A helical minibinder against a bacterial YCII-related protein

This site on a bacterial YCII-related domain-containing protein mixes methionines, cysteines and aromatic rings with amides and acids, spread across helices and strands. A binder has to cover the oily groups while compensating any polar group that it cuts off from water. All the structures and effects on binding described here are computed from models of the complex, and none has been measured.

The target sequence: MKYLALVYYQEQIMNQMSQQQWDSLNQECMACGEQLQASGHMLGGNALQSVDTATTVRLRDGKITVTDGPFAETKEQLAGFYLLEARDINEAIQLAGKIPPARYGSIEIRPVRELQNEANISGGKGA

The starting minibinder, 65 residues long: SLEELRSYLRSMERAARRYDRLRRENEGAGDEGMAGFYAMMKEMNLMRQRHLRREIRLEKRRQAQ

Modelled complex:
Amino acid sequence: MKYLALVYYQEQIMNQMSQQQWDSLNQECMACGEQLQASGHMLGGNALQSVDTATTVRLRDGKITVTDGPFAETKEQLAGFYLLEARDINEAIQLAGKIPPARYGSIEIRPVRELQNEANISGGKGA
Amino acid sequence: SLEELRSYLRSMERAARRYDRLRRENEGAGDEGMAGFYAMMKEMNLMRQRHLRREIRLEKRRQAQ
């Protein structure tokens, strides 16, 4: 099953770490990344540029409004995403724990809707 | 101290280059998931570098007073 992992963190919180803590975290994340690579669970993903590059667009009553910044102003900002292959939500949670900011940020996991499995499928994806 | 902060910054610059190399290697191998993982590692490091540069600037100002 596929799960979308949305990665959130706050720059100020991450920068409170000592340099030793930072280096230790990065070494741990590198080891976990090698395990993820070997297991084939990581289907896709990417990092986003800083939240200060975000633009929000809305259309209301035929009028476009363009605002600098992210849609929601929160303490933790969206920084990237991954697409995970996992057996179930429990495995997806274990995989998310290996993503670098999970320890001091947030990883929102959402199952990807697989319409073929939910809608008595008459026309599947072809091979 | 300024010397410590500059040493940390150099260490983070080296780490970001390593993550970018790993990102490129995984892109070339067709592993978009791991390429994204290392892109995230790099982005976190760039954020840390910006923080360290701000700290260095503040320390320079404090020592000049």

The binder presents two helices to the target. Each design is compared with the template, the best design so far, and its changes carry forward only if it becomes the new template. Changed residues always belong to the binder, and the partners they touch belong to the target.

The first design changes tyrosine 8 to valine and glutamate 43 to valine. The tyrosine rests against the target's Gln19, the glutamate against Ala47. Predicted binding is greatly reduced. Both valines keep those partners, but the binder's Phe37 loses Tyr82 and its Met40 loses Gly80. Valine is a poor helix former, which may disturb how the binder sits on the strands.

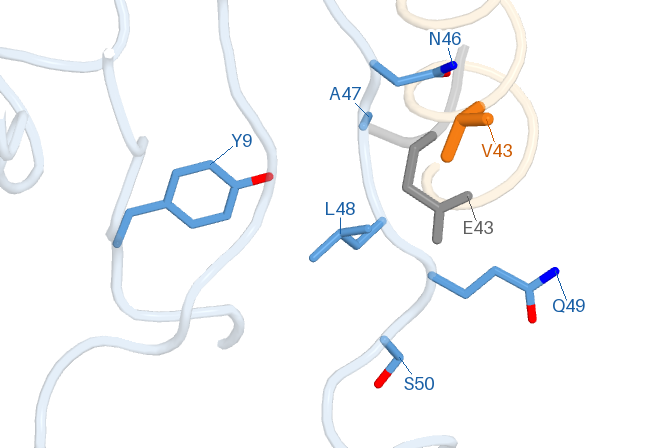
Glutamate 43 to valine near Tyr9 and Ala47, with the old side chain gray, the new one orange and target residues blue. Each close-up shows one of several predicted models, with close polar atoms joined by dashes; the discussion ignores those that don't recur across predictions.

Next come alanine 39 to leucine, at the fringe of Asn46 and Ala47, and methionine 41 to tyrosine, where the methionine lies on the target's Asn26, Cys29 and Met30. Predicted binding is essentially unchanged. The leucine stays peripheral, while the tyrosine touches Cys29 and Pro100, apparently an even trade.

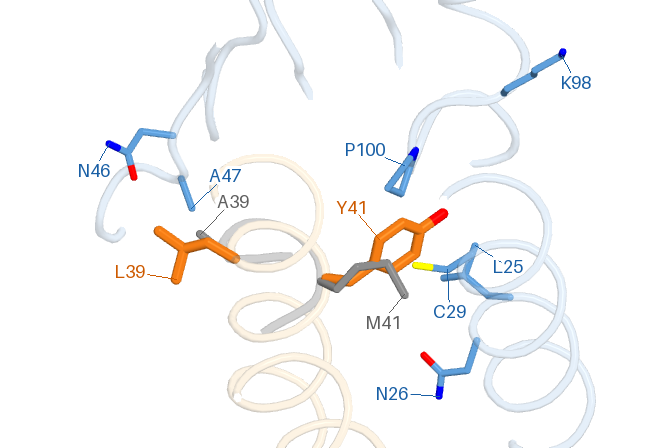
Methionine 41 to tyrosine and alanine 39 to leucine, with target Cys29, Asn46 and Pro100.

Alanine 39 to methionine is paired with arginine 54 to glutamine. The alanine only grazes Asn46 and Ala47, and the arginine Asn15. The pair reduces predicted binding. Neither newcomer finds a firm partner, and the binder's Met34, Met40 and Met47 each lose some packing, for no obvious reason.

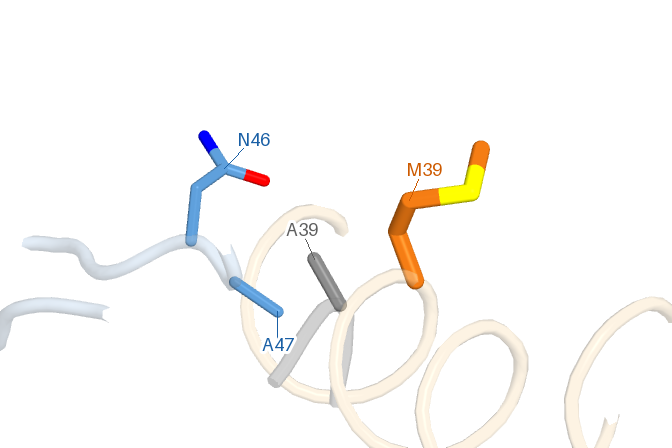
Alanine 39 to methionine beside target Asn46 and Ala47.

Another design takes tyrosine 8 to histidine, beside Gln19, and methionine 47 to histidine, where the methionine nestles among Tyr9, Glu11, Met14 and Trp22. Predicted binding is reduced. The binder's His8 still touches Gln19, but its His47 gives up the whole cluster for a hydrogen bond to Asn15, probably a poor return for the nonpolar packing lost.

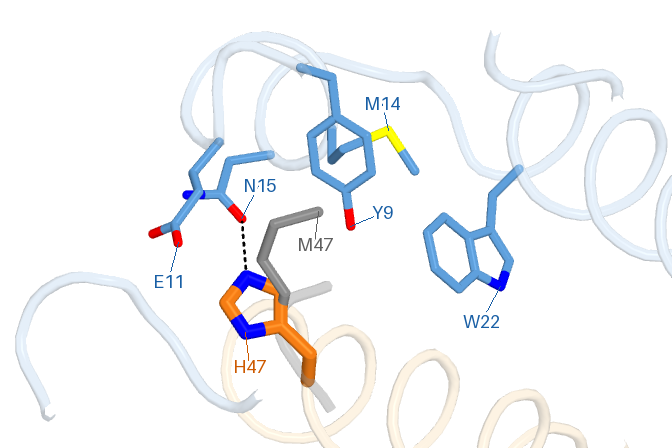
Methionine 47 to histidine among target Tyr9, Met14, Asn15 and Trp22.

On the first helix, tyrosine 8 to methionine and arginine 18 to glutamine replace one residue that touches Gln19 and one that scarcely reaches Met30. Predicted binding improves, and this becomes the template. The methionine keeps Gln19, the glutamine settles on Met30, and the binder's Ser11 gains a hydrogen bond to Asp23. The helix may fit more closely, though neither change can take the credit alone.

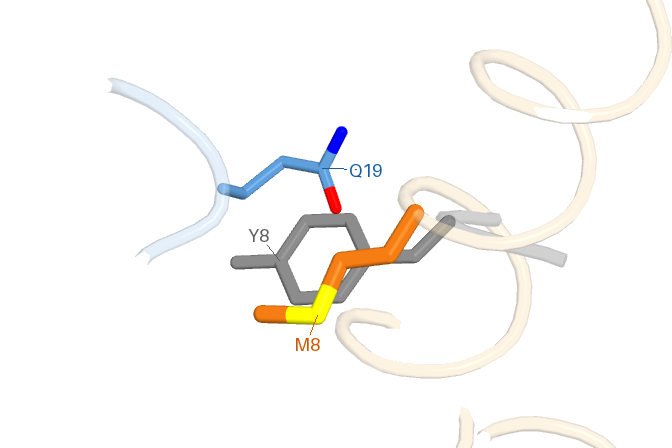
Tyrosine 8 to methionine beside target Gln19.

The next design combines glutamine 18 to histidine, asparagine 26 to tyrosine, phenylalanine 37 to methionine and methionine 41 to isoleucine. The glutamine touches Met30, the asparagine hydrogen-bonds to Gln37, the phenylalanine fits among Cys32, Gly33, Leu36, Met42 and Tyr82, and the methionine meets Cys29 and Pro101. Together they reduce predicted binding. Positions 18 and 26 disengage, and the binder's Met37 keeps only Gly33 and Tyr82, suggesting that it fills this hollow less well than a ring.

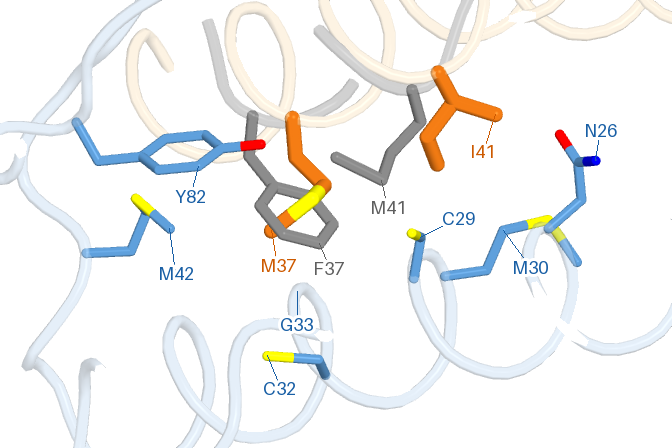
Phenylalanine 37 to methionine and methionine 41 to isoleucine, with target Cys29, Gly33 and Tyr82.

Methionine 12 to glutamine, tyrosine 38 to threonine, methionine 40 to tyrosine and arginine 48 to tryptophan come together. The first two old residues touch Trp22 and Gly33 respectively, the third covers the strands around Val7, and the arginine lies on Trp22 while hydrogen-bonding to Gln19 and the Asn15 backbone. Predicted binding is sharply reduced, and no reliable complex emerges. Losing the arginine's bonds is one plausible cause among several.

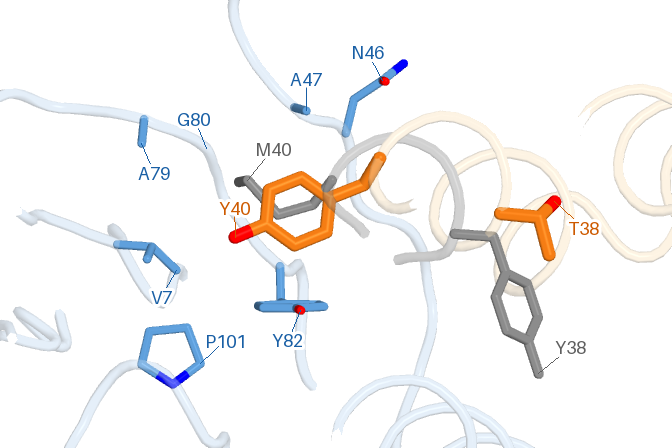
Methionine 40 to tyrosine and tyrosine 38 to threonine, with target Val7, Ala47 and Tyr82.

Asparagine 26 to leucine alters a hydrogen-bond partner of Gln37, and methionine 40 to tryptophan the residue covering Val7, Ala47, Ala79, Gly80 and Tyr82. Predicted binding stays about the same. The leucine leans on Gln37 and the indole adds Asn46 and Phe81, while the binder's Met44 loses Tyr9. The strands seem to accommodate a large ring without rewarding it.

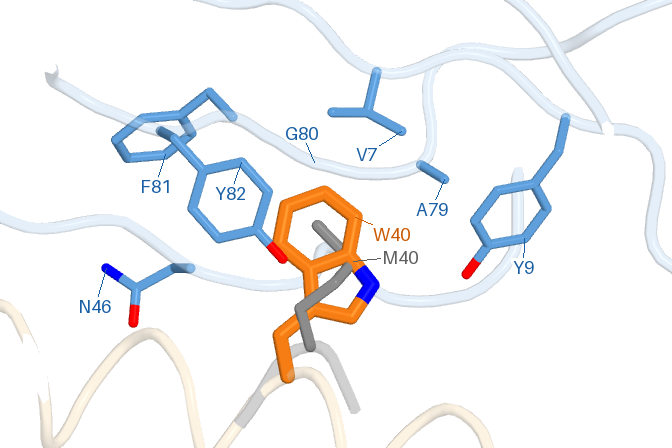
Methionine 40 to tryptophan over target Val7, Asn46, Phe81 and Tyr82.

With glutamine 18 to tryptophan and glutamate 43 to isoleucine, the contacts in question are Met30 and Ala47. The result is reduced predicted binding. The tryptophan finds no lasting partner, while the isoleucine stays on Ala47. Either the lost Met30 contact or a beta-branched residue in the helix could be responsible.

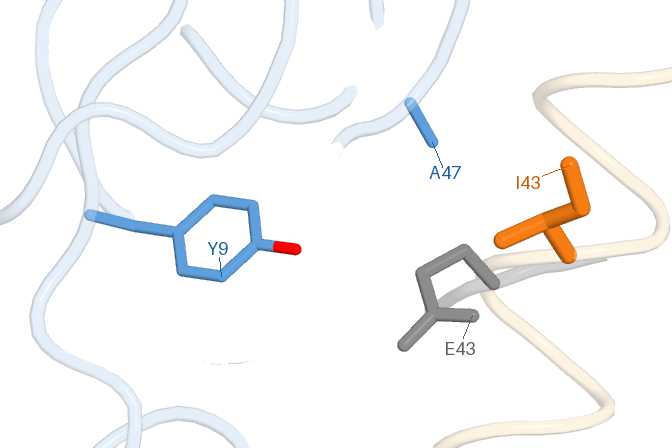
Glutamate 43 to isoleucine near target Tyr9 and Ala47.

Methionine 8 to threonine, at the Gln19 contact, accompanies glutamate 32 to leucine, where the glutamate skims Leu43, Gly44 and Gly45. Predicted binding is reduced. The threonine hardly reaches Gln19, the leucine remains marginal, and the binder's Ser11 loses its bond to Asp23. A looser first helix may be the explanation.

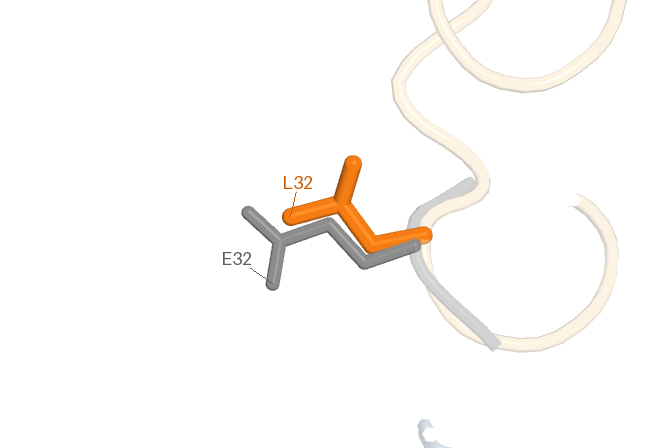
Glutamate 32 to leucine, with no target residue near enough to draw.

The following design makes serine 11 to alanine, asparagine 26 to aspartate, glycine 33 to proline and arginine 48 to leucine. The serine bonds to Asp23, the asparagine to Gln37 and the arginine to Asn15 and Gln19, while the glycine brushes Met42 through Gly45. Predicted binding is greatly reduced, leaving the binder's placement uncertain. Alanine and leucine side chains cannot make those bonds, and proline may distort the backbone, so the cause could be shared.

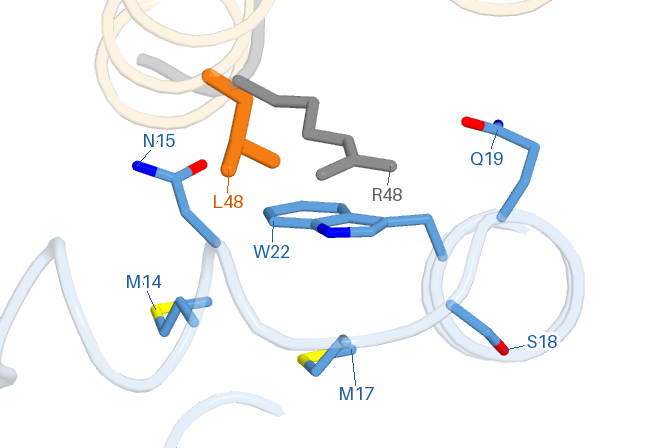
Arginine 48 to leucine, laid onto the earlier design's pose, near target Asn15, Gln19 and Trp22.

Asparagine 26 to tyrosine, at the Gln37 hydrogen bond, now joins glycine 36 to glutamine, where the glycine lightly meets Gly45, Asn46 and Tyr82. There is a large reduction in predicted binding, with no dependable model of the complex. Glycine may let the helix approach the strands where a side chain would collide, although the tyrosine could contribute.

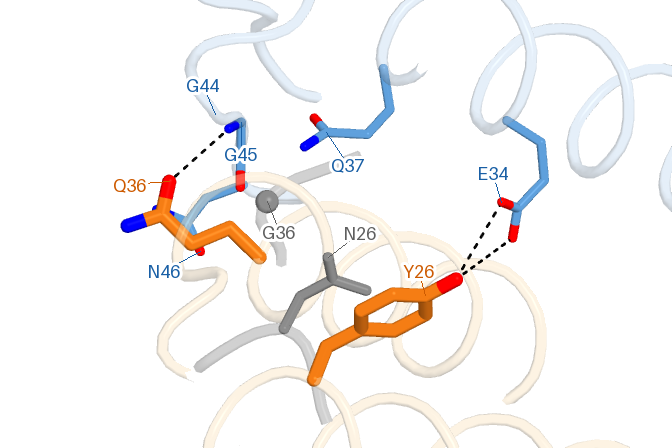
Glycine 36 to glutamine and asparagine 26 to tyrosine, with target Gln37, Gly45 and Asn46.

Then come methionine 12 to leucine, glycine 36 to serine, glutamate 43 to aspartate and arginine 50 to methionine. The methionine touches Trp22, the glycine faces the strands, the glutamate meets Ala47, and the arginine has no regular partner. Predicted binding is severely reduced, and the contacts cannot be read reliably. Even serine may be too large at position 36, but this design does not isolate it.

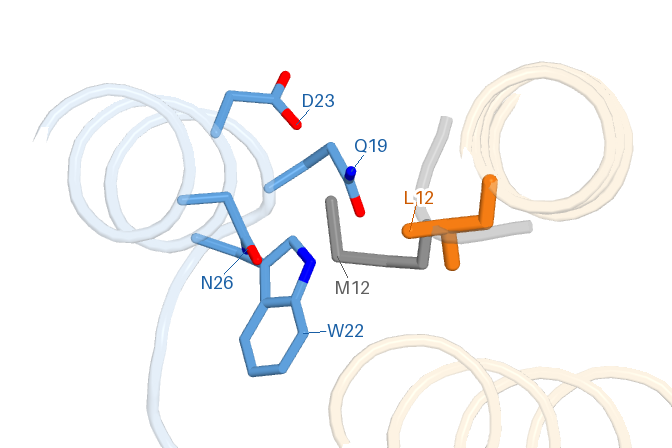
Methionine 12 to leucine near target Gln19, Trp22 and Asp23.

Methionine 8 to tyrosine and methionine 12 to aspartate replace residues lying on Gln19 and Trp22. Predicted binding is improved, making this the template. The restored tyrosine touches Gln19, and the aspartate hydrogen-bonds to it despite the like charge of nearby Asp23. The binder's Asn45 also gains a bond to Trp22, and its Met44 reaches Trp22 and Leu25. These gains presumably outweigh the repulsion.

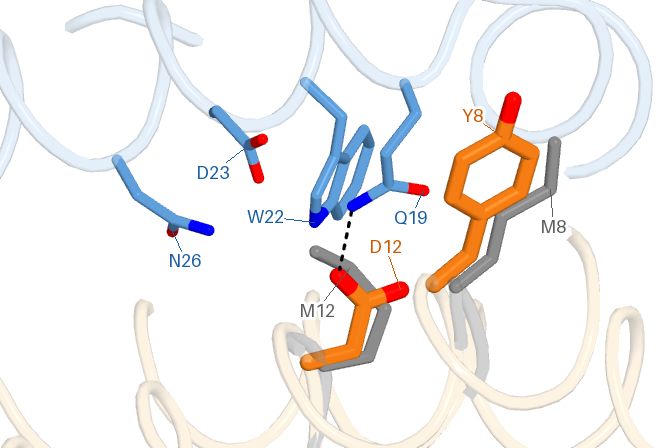
Methionine 12 to aspartate and methionine 8 to tyrosine, with target Gln19, Trp22 and Asp23.

Asparagine 45 to histidine is combined with arginine 48 to lysine. The asparagine bonds to the target's Trp22 and Asn26, and the arginine to Gln19 and the backbone of Met14, Asn15 and Met17. This reduces predicted binding. Both new residues touch Trp22, but of those bonds the histidine keeps only Asn26 and the lysine only Asn15. Positive charge alone seems unable to replace arginine's broad, flat array of donors.

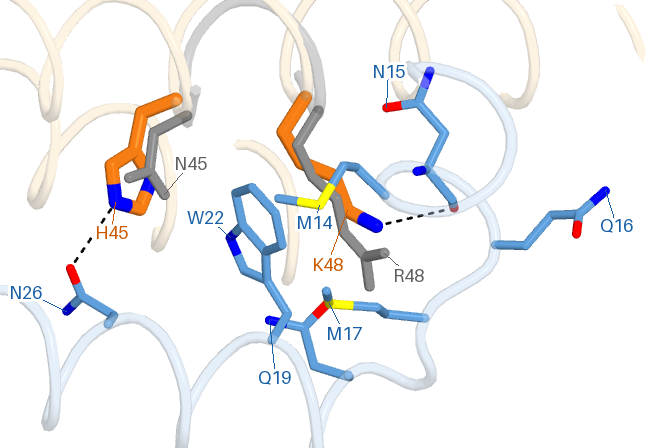
Arginine 48 to lysine and asparagine 45 to histidine, with target Asn15, Trp22 and Asn26.

Another set comprises tyrosine 8 to threonine, aspartate 12 to histidine, tyrosine 38 to leucine and arginine 48 to methionine. The binder's Tyr38 touches Gly33, and the other old residues all converge on Gln19. Predicted binding is greatly reduced, with no trustworthy arrangement of the two chains. Methionine offers length without arginine's donors, which is likely part of the reason.

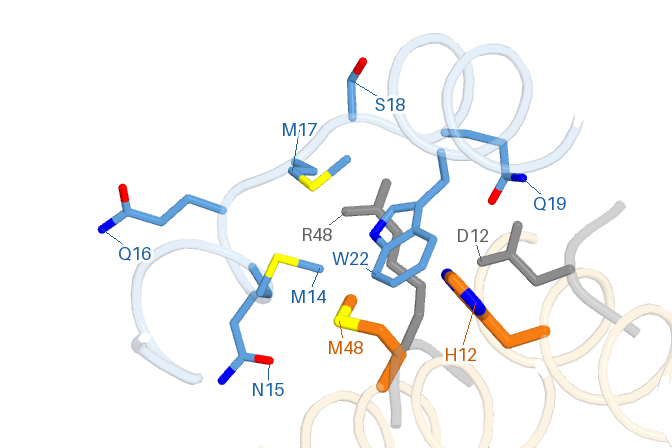
Arginine 48 to methionine and aspartate 12 to histidine, with target Asn15, Gln19 and Trp22.

Next are aspartate 12 to alanine, tyrosine 19 to phenylalanine, methionine 41 to proline and asparagine 45 to phenylalanine. The aspartate bonds to Gln19, the tyrosine to the target's Asn26, and the asparagine to that residue and Trp22, while the methionine touches Cys29. Predicted binding improves, and all four enter the template. The alanine leaves the interface and the proline keeps Cys29. The binder's Phe19 covers target Asn26, Cys29 and Met30, and its Phe45 lies against Trp22 and Asn26. Aromatic packing and relief of the repulsion with Asp23 may repay the lost bonds. Proline usually strains a helix, and here it may merely be tolerated.

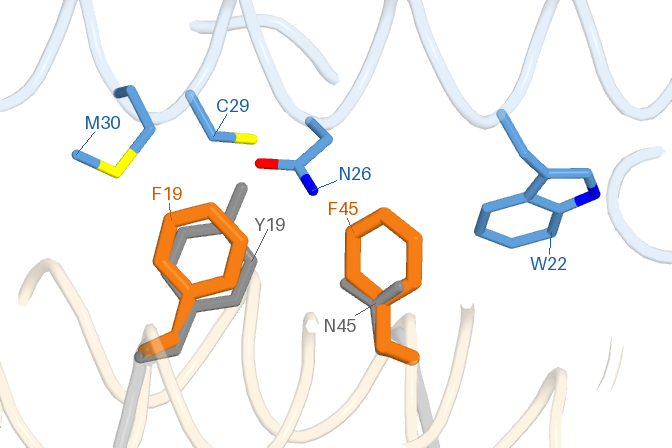
Tyrosine 19 to phenylalanine and asparagine 45 to phenylalanine, with target Trp22, Asn26, Cys29 and Met30.

Tyrosine 8 to aspartate, aspartate 20 to glutamate, aspartate 31 to asparagine and methionine 40 to phenylalanine follow. The tyrosine touches Gln19, the aspartates make little or no contact, and the methionine covers the strands. Predicted binding is about level. The binder's Asp8 stays on Gln19, and its Phe40 keeps the methionine's partners and adds Tyr9, again suggesting room for a ring without clear benefit.

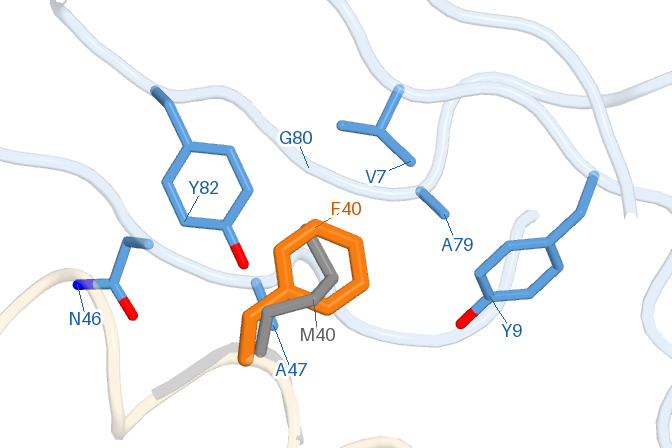
Methionine 40 to phenylalanine over target Val7, Tyr9 and Tyr82.

Phenylalanine 19 to isoleucine comes with aspartate 31 to threonine, methionine 47 to tyrosine and arginine 48 to serine. The phenylalanine covers target Asn26, Cys29 and Met30, the aspartate grazes Gln37, the methionine sits among Tyr9, Glu11, Met14 and Trp22, and the arginine bonds to Gln19. Predicted binding is sharply reduced. The isoleucine reaches only Met30, the serine only Trp22, and the threonine nothing. The tyrosine bonds to Asn15 and the Glu11 backbone but leaves both aromatic partners. The new bonds apparently cannot offset these losses.

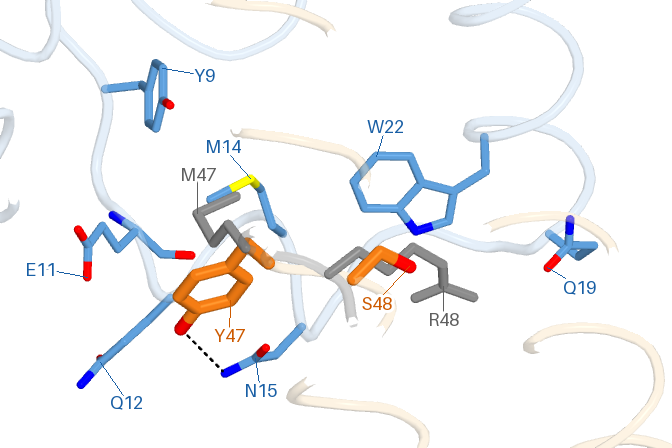
Methionine 47 to tyrosine and arginine 48 to serine, with target Glu11, Asn15, Gln19 and Trp22.

The best design of the series differs from the start by methionine 12 to alanine, arginine 18 to glutamine, tyrosine 19 to phenylalanine, methionine 41 to proline and asparagine 45 to phenylalanine. Its predicted binding is greatly improved over the start, and its interface is modelled with confidence.

Its sequence: SLEELRSYLRSAERAARQFDRLRRENEGAGDEGMAGFYAMPKEMFLMRQRHLRREIRLEKRRQAQ

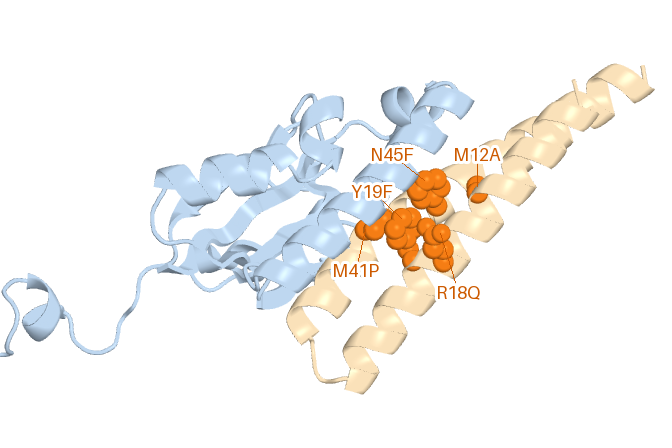
The final complex, with the target pale blue, the binder pale orange and side chains that differ from the start as orange spheres.

The predictions favor a binder whose second helix presents a continuous nonpolar face. Its Met34 and Phe37 cover the target's Gly33, Leu36 and Met42, its Met44 and Met47 gather around Tyr9, and its Phe45 meets Trp22. Position 40 covers the strands, where methionine, phenylalanine and tryptophan all appear acceptable. On the first helix, the favored combination places Gln18 and Phe19 against the target's Met30, with a small, neutral residue at position 12.

Among polar residues, the predictions most consistently favor the binder's Arg48, which lies on Trp22 and hydrogen-bonds to Gln19. Every design that replaces it has reduced predicted binding, even with lysine. They also argue against a side chain at binder position 36, a polar ring at 47, and a shorter or beta-branched substitute for glutamate at 43. Because every design carries several changes, each of these preferences is inferred from the pattern across the series.